# Tuning a minibinder against the molybdopterin synthase sulfur carrier subunit

The target is a bacterial molybdopterin synthase sulfur carrier subunit: MSASTIRTTMTVGVLFFAQLRDRVGADELAVSLPSGSTGADLVEWLSQRDPTVRDLLRVSRLAINGEYAARDRVLHNGDEAAVIPPVSGG

The starting binder has 74 residues: PINKRIIELFDKLAEEMSMEDAIGFLNKLLRVARGVTEEGIESLQRAFSEMEGVSDESEELFNEVIEALRERLQ

Backbone model:
Amino acid sequence: MSASTIRTTMTVGVLFFAQLRDRVGADELAVSLPSGSTGADLVEWLSQRDPTVRDLLRVSRLAINGEYAARDRVLHNGDEAAVIPPVSGG
Amino acid sequence: PINKRIIELFDKLAEEMSMEDAIGFLNKLLRVARGVTEEGIESLQRAFSEMEGVSDESEELFNEVIEALRERLQ
């Protein structure tokens, strides 16, 4: 059975909070990533899409499906990623 | 919908408590929202009631989130 379905991409839902929401201009985004991508890959994808928020994304916390996640956490199709910037004076 | 309300509640709680406590509650809320049960809703209500320094506005937002979750009970 070599005809197993090959999932070359997956979709992750991303929620933006606080100042990230204002700067991105959206509450949420659906992101398509190669299967096997990690949190770091998601952050890089977002950074390439909008370079103006790269530095903020670098210091933001990531929670996957309601659990804090390190950047090397492997993501799966249908995951929900909360990207939470630090509280700062702007 | 319900995601907008969750985000609004979190942004308000983050003004009223430590970021660690606000994110902890957010994580619990997001976990319950992925598969809503009466037990999950009760767990959220208990956790919310134990938080100190919560404003009336945050309580109103939380109640709105709970009502939206109840519409999704499995």

The target site combines hydrophobic strand residues, including Phe17 and Ile84, with loops bearing Gly66, Tyr68 and Pro85 to Val87. Its Arg21 and Arg61 add positive charge. The binder meets this surface with its first two helices.

Every structure and outcome here reflects a computational prediction, with nothing measured in a laboratory. Each candidate is built on the running best, initially the starting binder.

## I7L and L26E

Binder Ile7, in helix 1, touches target Phe17, Arg21 and Asp27, while binder Leu26, in helix 2, also meets Phe17. What happens with leucine and glutamate, respectively?

The candidate scores far below the start and cannot be placed confidently on the target. A charge against an aromatic ring is a plausible cause, though neither swap is tested alone.

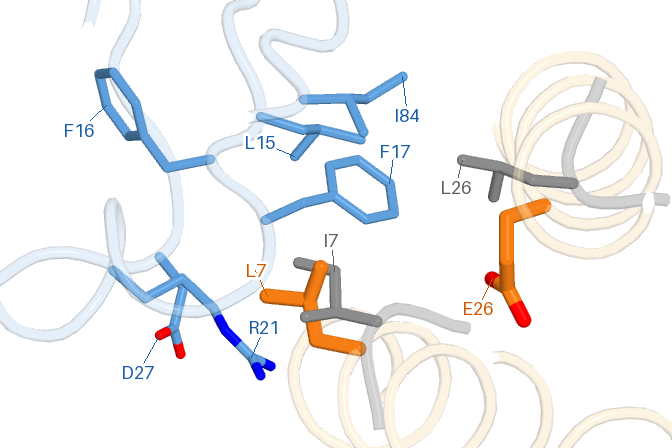
I7L and L26E near target Phe17, Arg21 and Asp27, with old side chains gray, new ones orange and target residues blue. Only one of the repeated predictions is pictured each time, with dashes for its possible hydrogen bonds; the discussion ignores those that don't recur across predictions.

## E20K and N27R

In helix 2, binder Glu20 forms a salt bridge with target Arg61 and a hydrogen bond with Tyr68, and binder Asn27 rests on target Gly66. How do two positive replacements fare?

They underperform badly in silico, leaving no reliable pose. Lysine may repel Arg61, but the new arginine could share the blame.

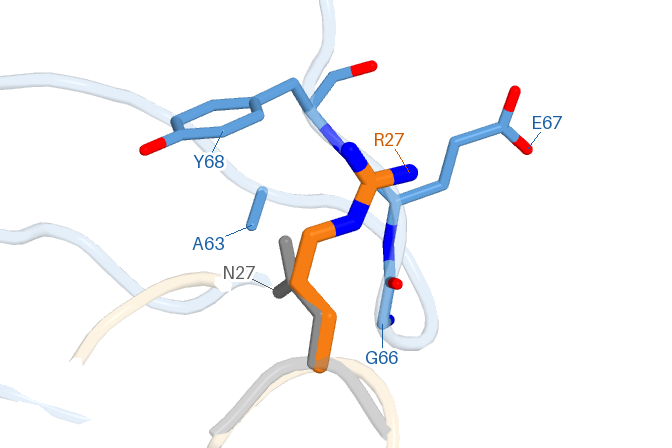
N27R laid onto the earlier pose, beside target Gly66 and Tyr68.

## F10L and L26K

Binder Phe10, in helix 1, lies against target Phe17 and Ile84, and binder Leu26 shares Phe17. What if they become leucine and lysine?

The pair comes out far behind in the prediction, with its placement uncertain. Losing a ring or burying a charge could each disrupt hydrophobic packing.

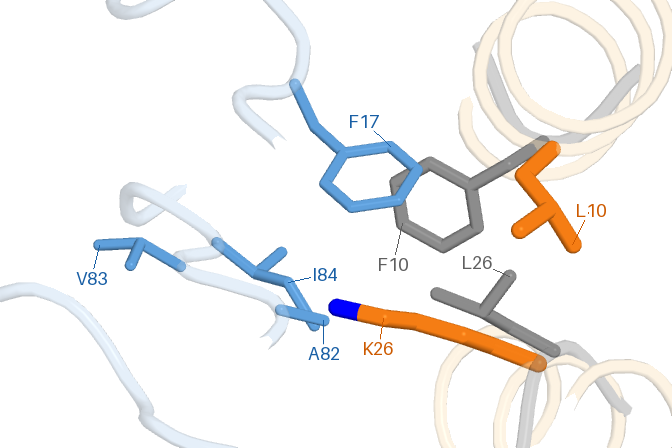
F10L and L26K laid onto the earlier pose, near target Phe17 and Ile84.

## L26V and N27W

Binder Leu26 and Asn27 contact target Phe17 and Gly66, respectively. What follows from shrinking the first and enlarging the second?

This candidate scores below the start, and no dependable pose emerges. Valine may fall short of Phe17, or tryptophan may crowd the loop.

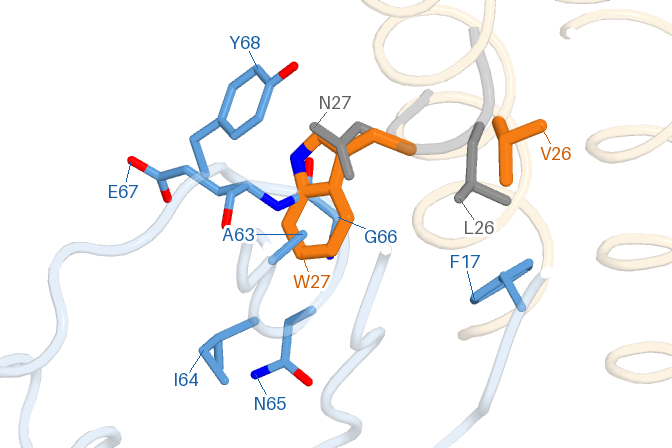
L26V and N27W laid onto the earlier pose, near target Phe17 and Gly66.

## E8Y and I23V

Binder Glu8, in helix 1, grazes target Arg21, while binder Ile23, in helix 2, sits against target Tyr68 and Ile84. How do tyrosine and valine compare?

They finish about level with the start and are not kept. Tyr8 leans on Arg21 and Val23 retains isoleucine's partners, although opposing effects could be cancelling.

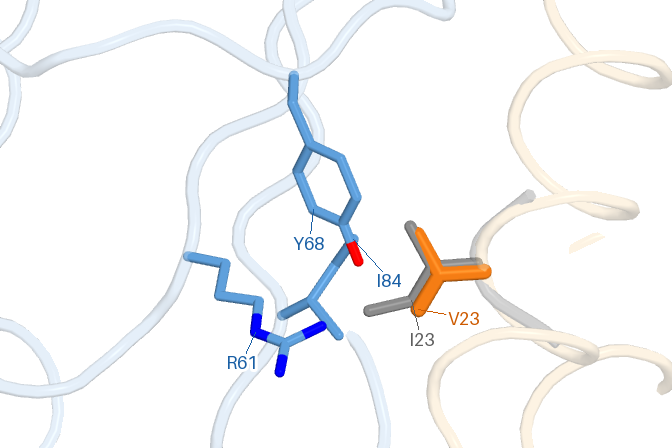
I23V beside target Arg61, Tyr68 and Ile84.

## F10Y

What does adding a hydroxyl do to binder Phe10, the ring against target Phe17 and Ile84?

The swap comes out far ahead in the prediction and gives a new running best. Tyr10 touches the same residues, so the contacts do not explain the gain.

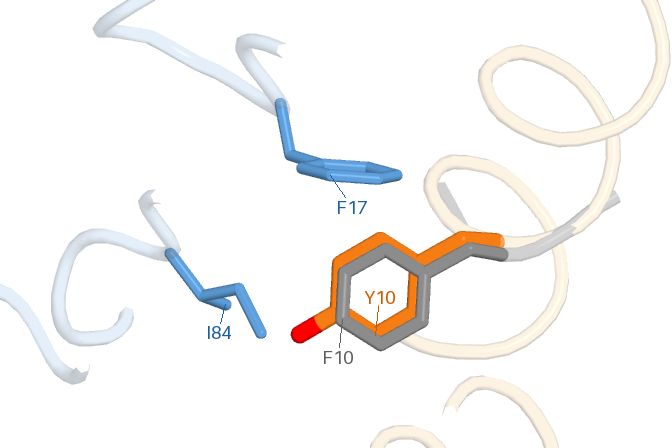
F10Y beside target Phe17 and Ile84.

## I23L

Binder Ile23 now touches target Arg61, Tyr68 and Ile84. How does its isomer leucine do?

It underperforms the running best in silico. The partners are unchanged, suggesting that isoleucine's shape fits them more closely.

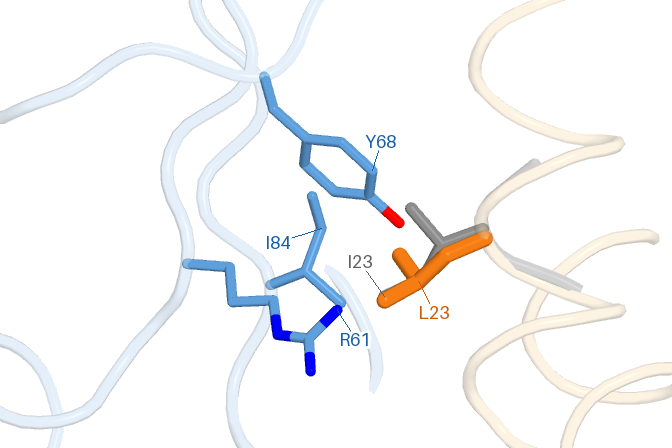
I23L among target Arg61, Tyr68 and Ile84.

## E59R

Binder Glu59, in helix 4, has no lasting target contact. What comes of reversing its charge?

The prediction hardly moves, and the swap is dropped. Arg59 also stays clear of the target, probably explaining the tie.

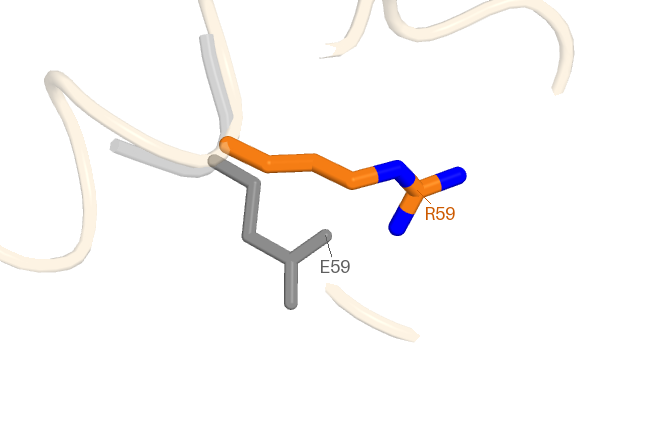
E59R, with no target residue close enough to draw.

## N27T

Suppose binder Asn27, against target Gly66, becomes threonine: what then?

The candidate scores below the running best. Thr27 only brushes target Ala63 and Gly66, perhaps because its short, branched side chain lacks reach.

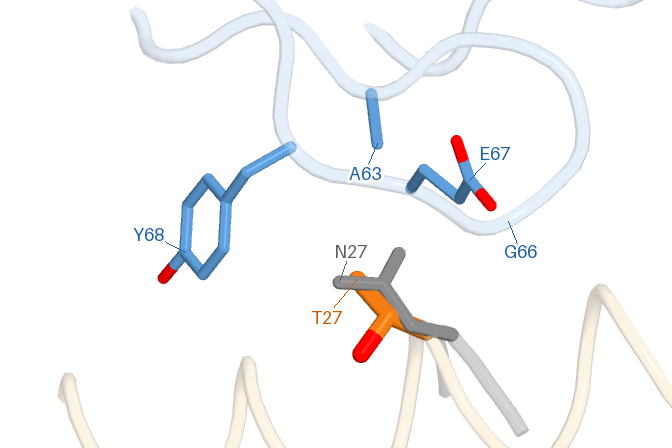
N27T near target Ala63 and Gly66.

## Y10A and L26M

Binder Tyr10 and Leu26 both contact target Phe17 and Ile84. What is the effect of alanine and methionine in their places?

The design falls far behind in the prediction and has no trustworthy pose. Removing the ring likely leaves a gap, though methionine's part cannot be separated.

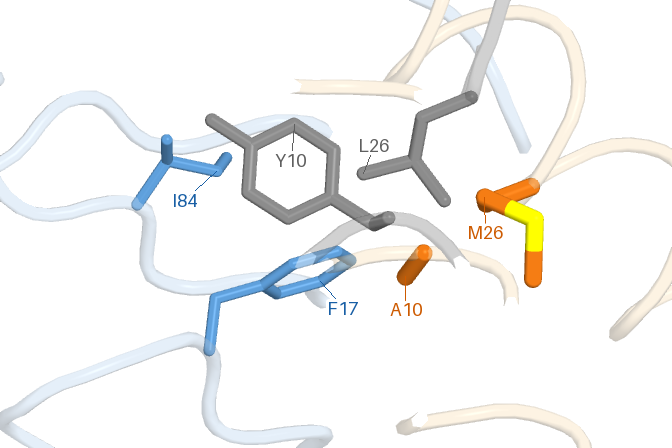
Y10A and L26M near target Phe17 and Ile84.

## N27L

How does leucine, similar in size but nonpolar, compare with binder Asn27 against target Gly66?

It outperforms asparagine in silico and joins Tyr10 in the running best. Leu27 keeps Gly66 and adds target Tyr68. Glycine leaves its backbone accessible, and leucine plausibly covers it while reaching the nearby ring.

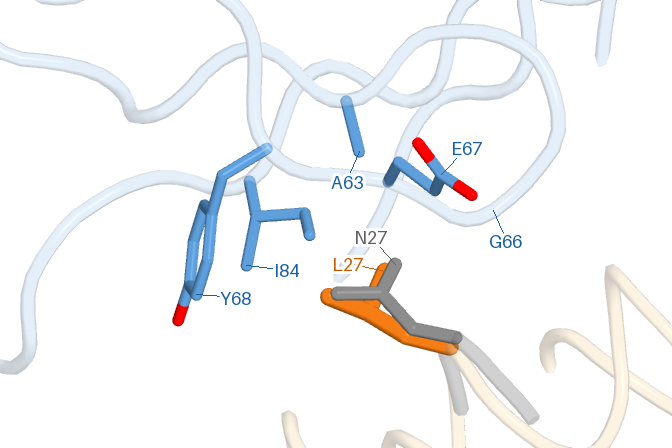
N27L beside target Gly66 and Tyr68.

## Y10L

Binder Tyr10 spans target Phe17 and Ile84. What happens when leucine takes over?

The result scores far below the running best. Leu10 holds Phe17 but loses Ile84. Although binder Leu30 gains target Leu15, binder Asp11 loses its hydrogen bond to the target's Ala18 backbone, and binder Met19 leaves target Pro86. The ring seems to help seat the wider interface.

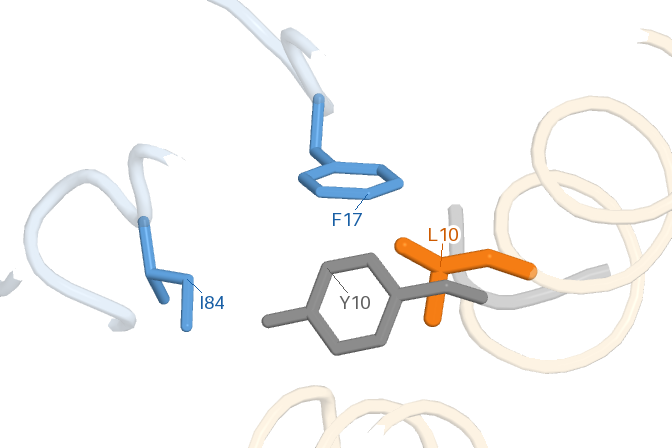
Y10L beside target Phe17 and Ile84.

## M19F

Binder Met19, in helix 2, lies on target Pro86 and Val87. Does phenylalanine change the picture?

The two score about the same, so methionine stays. Phe19 additionally reaches target Arg61 and Ile84, a reminder that extra contacts need not improve predicted binding.

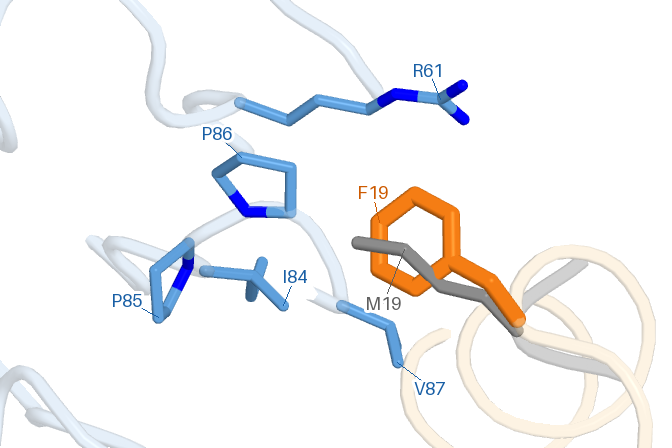
M19F near target Arg61, Ile84, Pro86 and Val87.

## L27I

Binder Leu27 covers target Gly66 and Tyr68. Where does isoleucine leave the design?

It comes out behind in the prediction, despite keeping the same partners. Like threonine, isoleucine branches next to the backbone, which may suit this spot poorly.

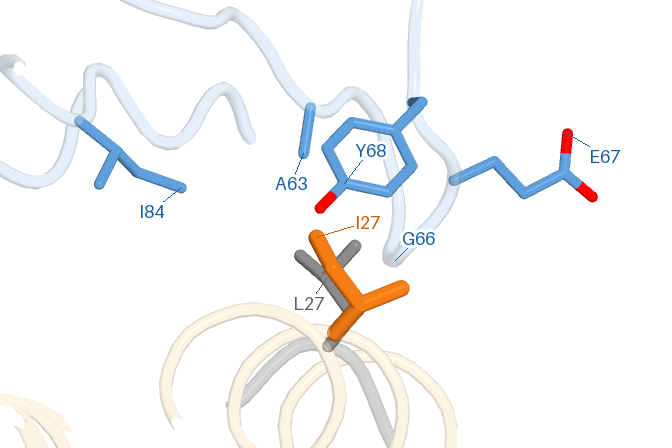
L27I beside target Gly66 and Tyr68.

## L27Y

And what if tyrosine replaces binder Leu27 over target Gly66 and Tyr68?

This candidate underperforms by a wide margin in silico. Tyr27 meets Tyr68 but cedes Gly66 to binder Leu30. Hydrogen bonds from binder Arg31 to the Gly66 backbone and from binder Asn3 to target Glu28 disappear, suggesting that the bulky ring shifts the binder.

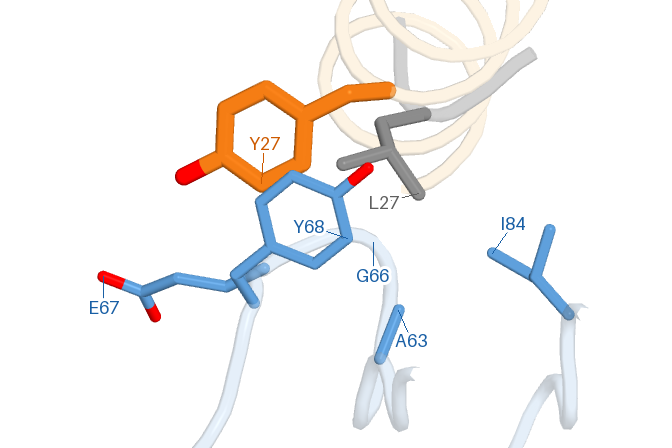
L27Y near target Gly66 and Tyr68.

## E20R

Binder Glu20 pairs with target Arg61. What does arginine do in its place?

The swap scores far below the running best. Arg20 finds no stable partner on the target, probably because attraction to Arg61 has become repulsion. That also fits the earlier candidate containing E20K.

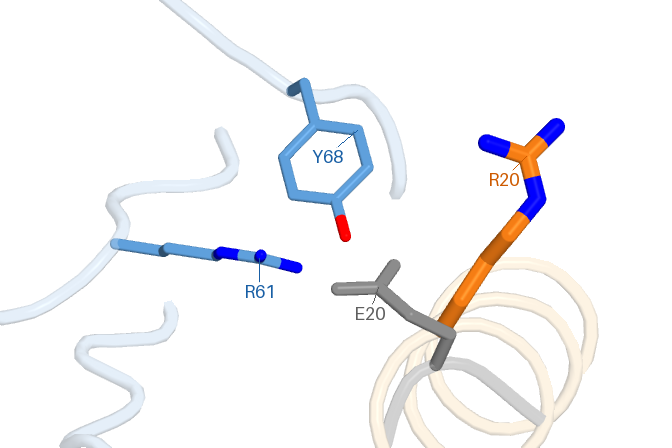
E20R near target Arg61 and Tyr68.

## E8D and M19Q

Binder Glu8 skims target Arg21, and binder Met19 rests on target Pro86 and Val87. How do a shorter acid and a polar amide fare?

Together they come out ahead in the prediction, and both enter the running best. Asp8 forms a salt bridge with Arg21. Gln19 preserves methionine's packing and hydrogen-bonds to the target backbone at Pro85 and Val87.

Elsewhere, binder Asn3 settles against target Glu28, while binder Lys4 loses its salt bridge to target Asp27 and binder Ile7 leaves target Leu15. The new polar contacts plausibly outweigh those losses, but neither swap can be credited alone.

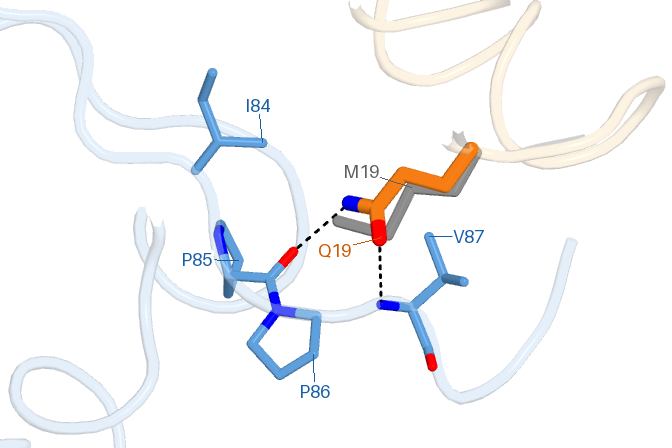
M19Q beside target Pro85, Pro86 and Val87.

## R34Q

Binder Arg34, in helix 2, touches and hydrogen-bonds to target Asn65. What changes with glutamine?

The outcome is roughly a tie, and arginine stays. Gln34 keeps the packing without the hydrogen bond, so that bond probably contributes little.

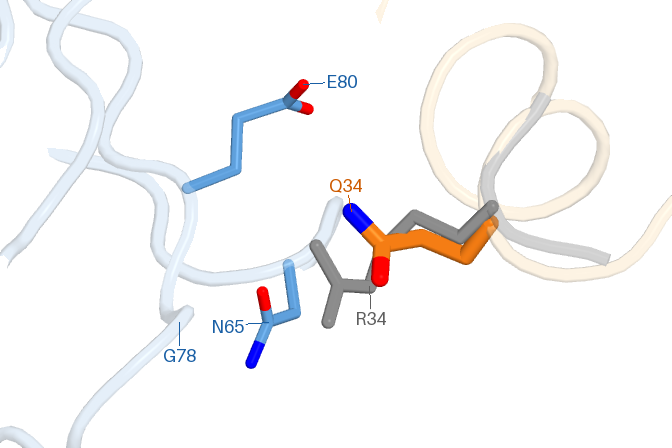
R34Q near target Asn65, Gly78 and Glu80.

## E15K and E16D

Binder Glu15 and Glu16, in helix 1, make no persistent target contact. What results from reversing one charge and shortening the other side chain?

The candidate scores about level with the running best and is set aside. Neither new residue engages the target steadily, which is likely why.

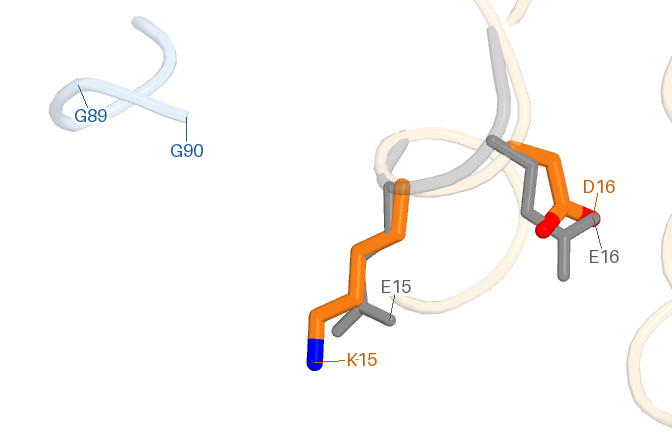
E15K and E16D with target Gly89 and Gly90.

## The resulting design

The overall best carries E8D, F10Y, M19Q and N27L. It scores far above the start and has a confidently predicted interface.

Its sequence is: PINKRIIDLYDKLAEEMSQEDAIGFLLKLLRVARGVTEEGIESLQRAFSEMEGVSDESEELFNEVIEALRERLQ

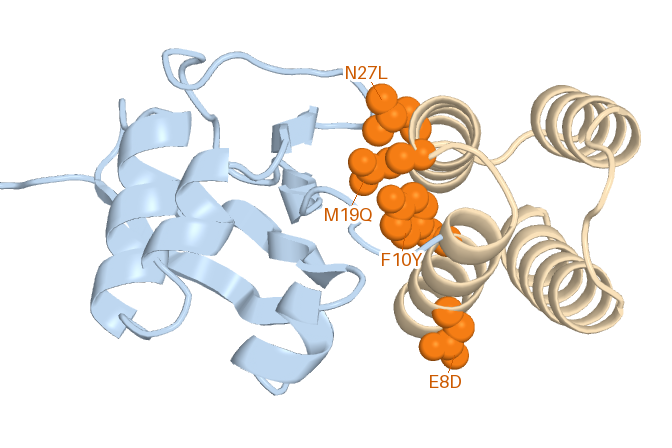
The final complex, with the target pale blue, the binder pale orange and side chains changed from the start as orange spheres.

## What this target wants

The predictions favor a hydrophobic center over target Phe17 and Ile84, with an aromatic ring at binder position 10, preferably tyrosine, and isoleucine over leucine at 23. Binder Ile7 and Leu26 complete this patch, though they are only changed alongside other residues. At binder position 27, leucine suits target Gly66 and Tyr68 best among those tried.

Around that center, the predictions favor acids facing the target's arginines: binder Glu20 for Arg61, and binder Asp8 and the unvaried Asp11 for Arg21. Asp8 is supported only together with binder Gln19, whose amide reaches the target's loop backbone.

The binder changes to avoid are losing the ring at 10, a positive charge at 20, a bulky ring or branching near the backbone at 27 and, more tentatively, any charge at 26.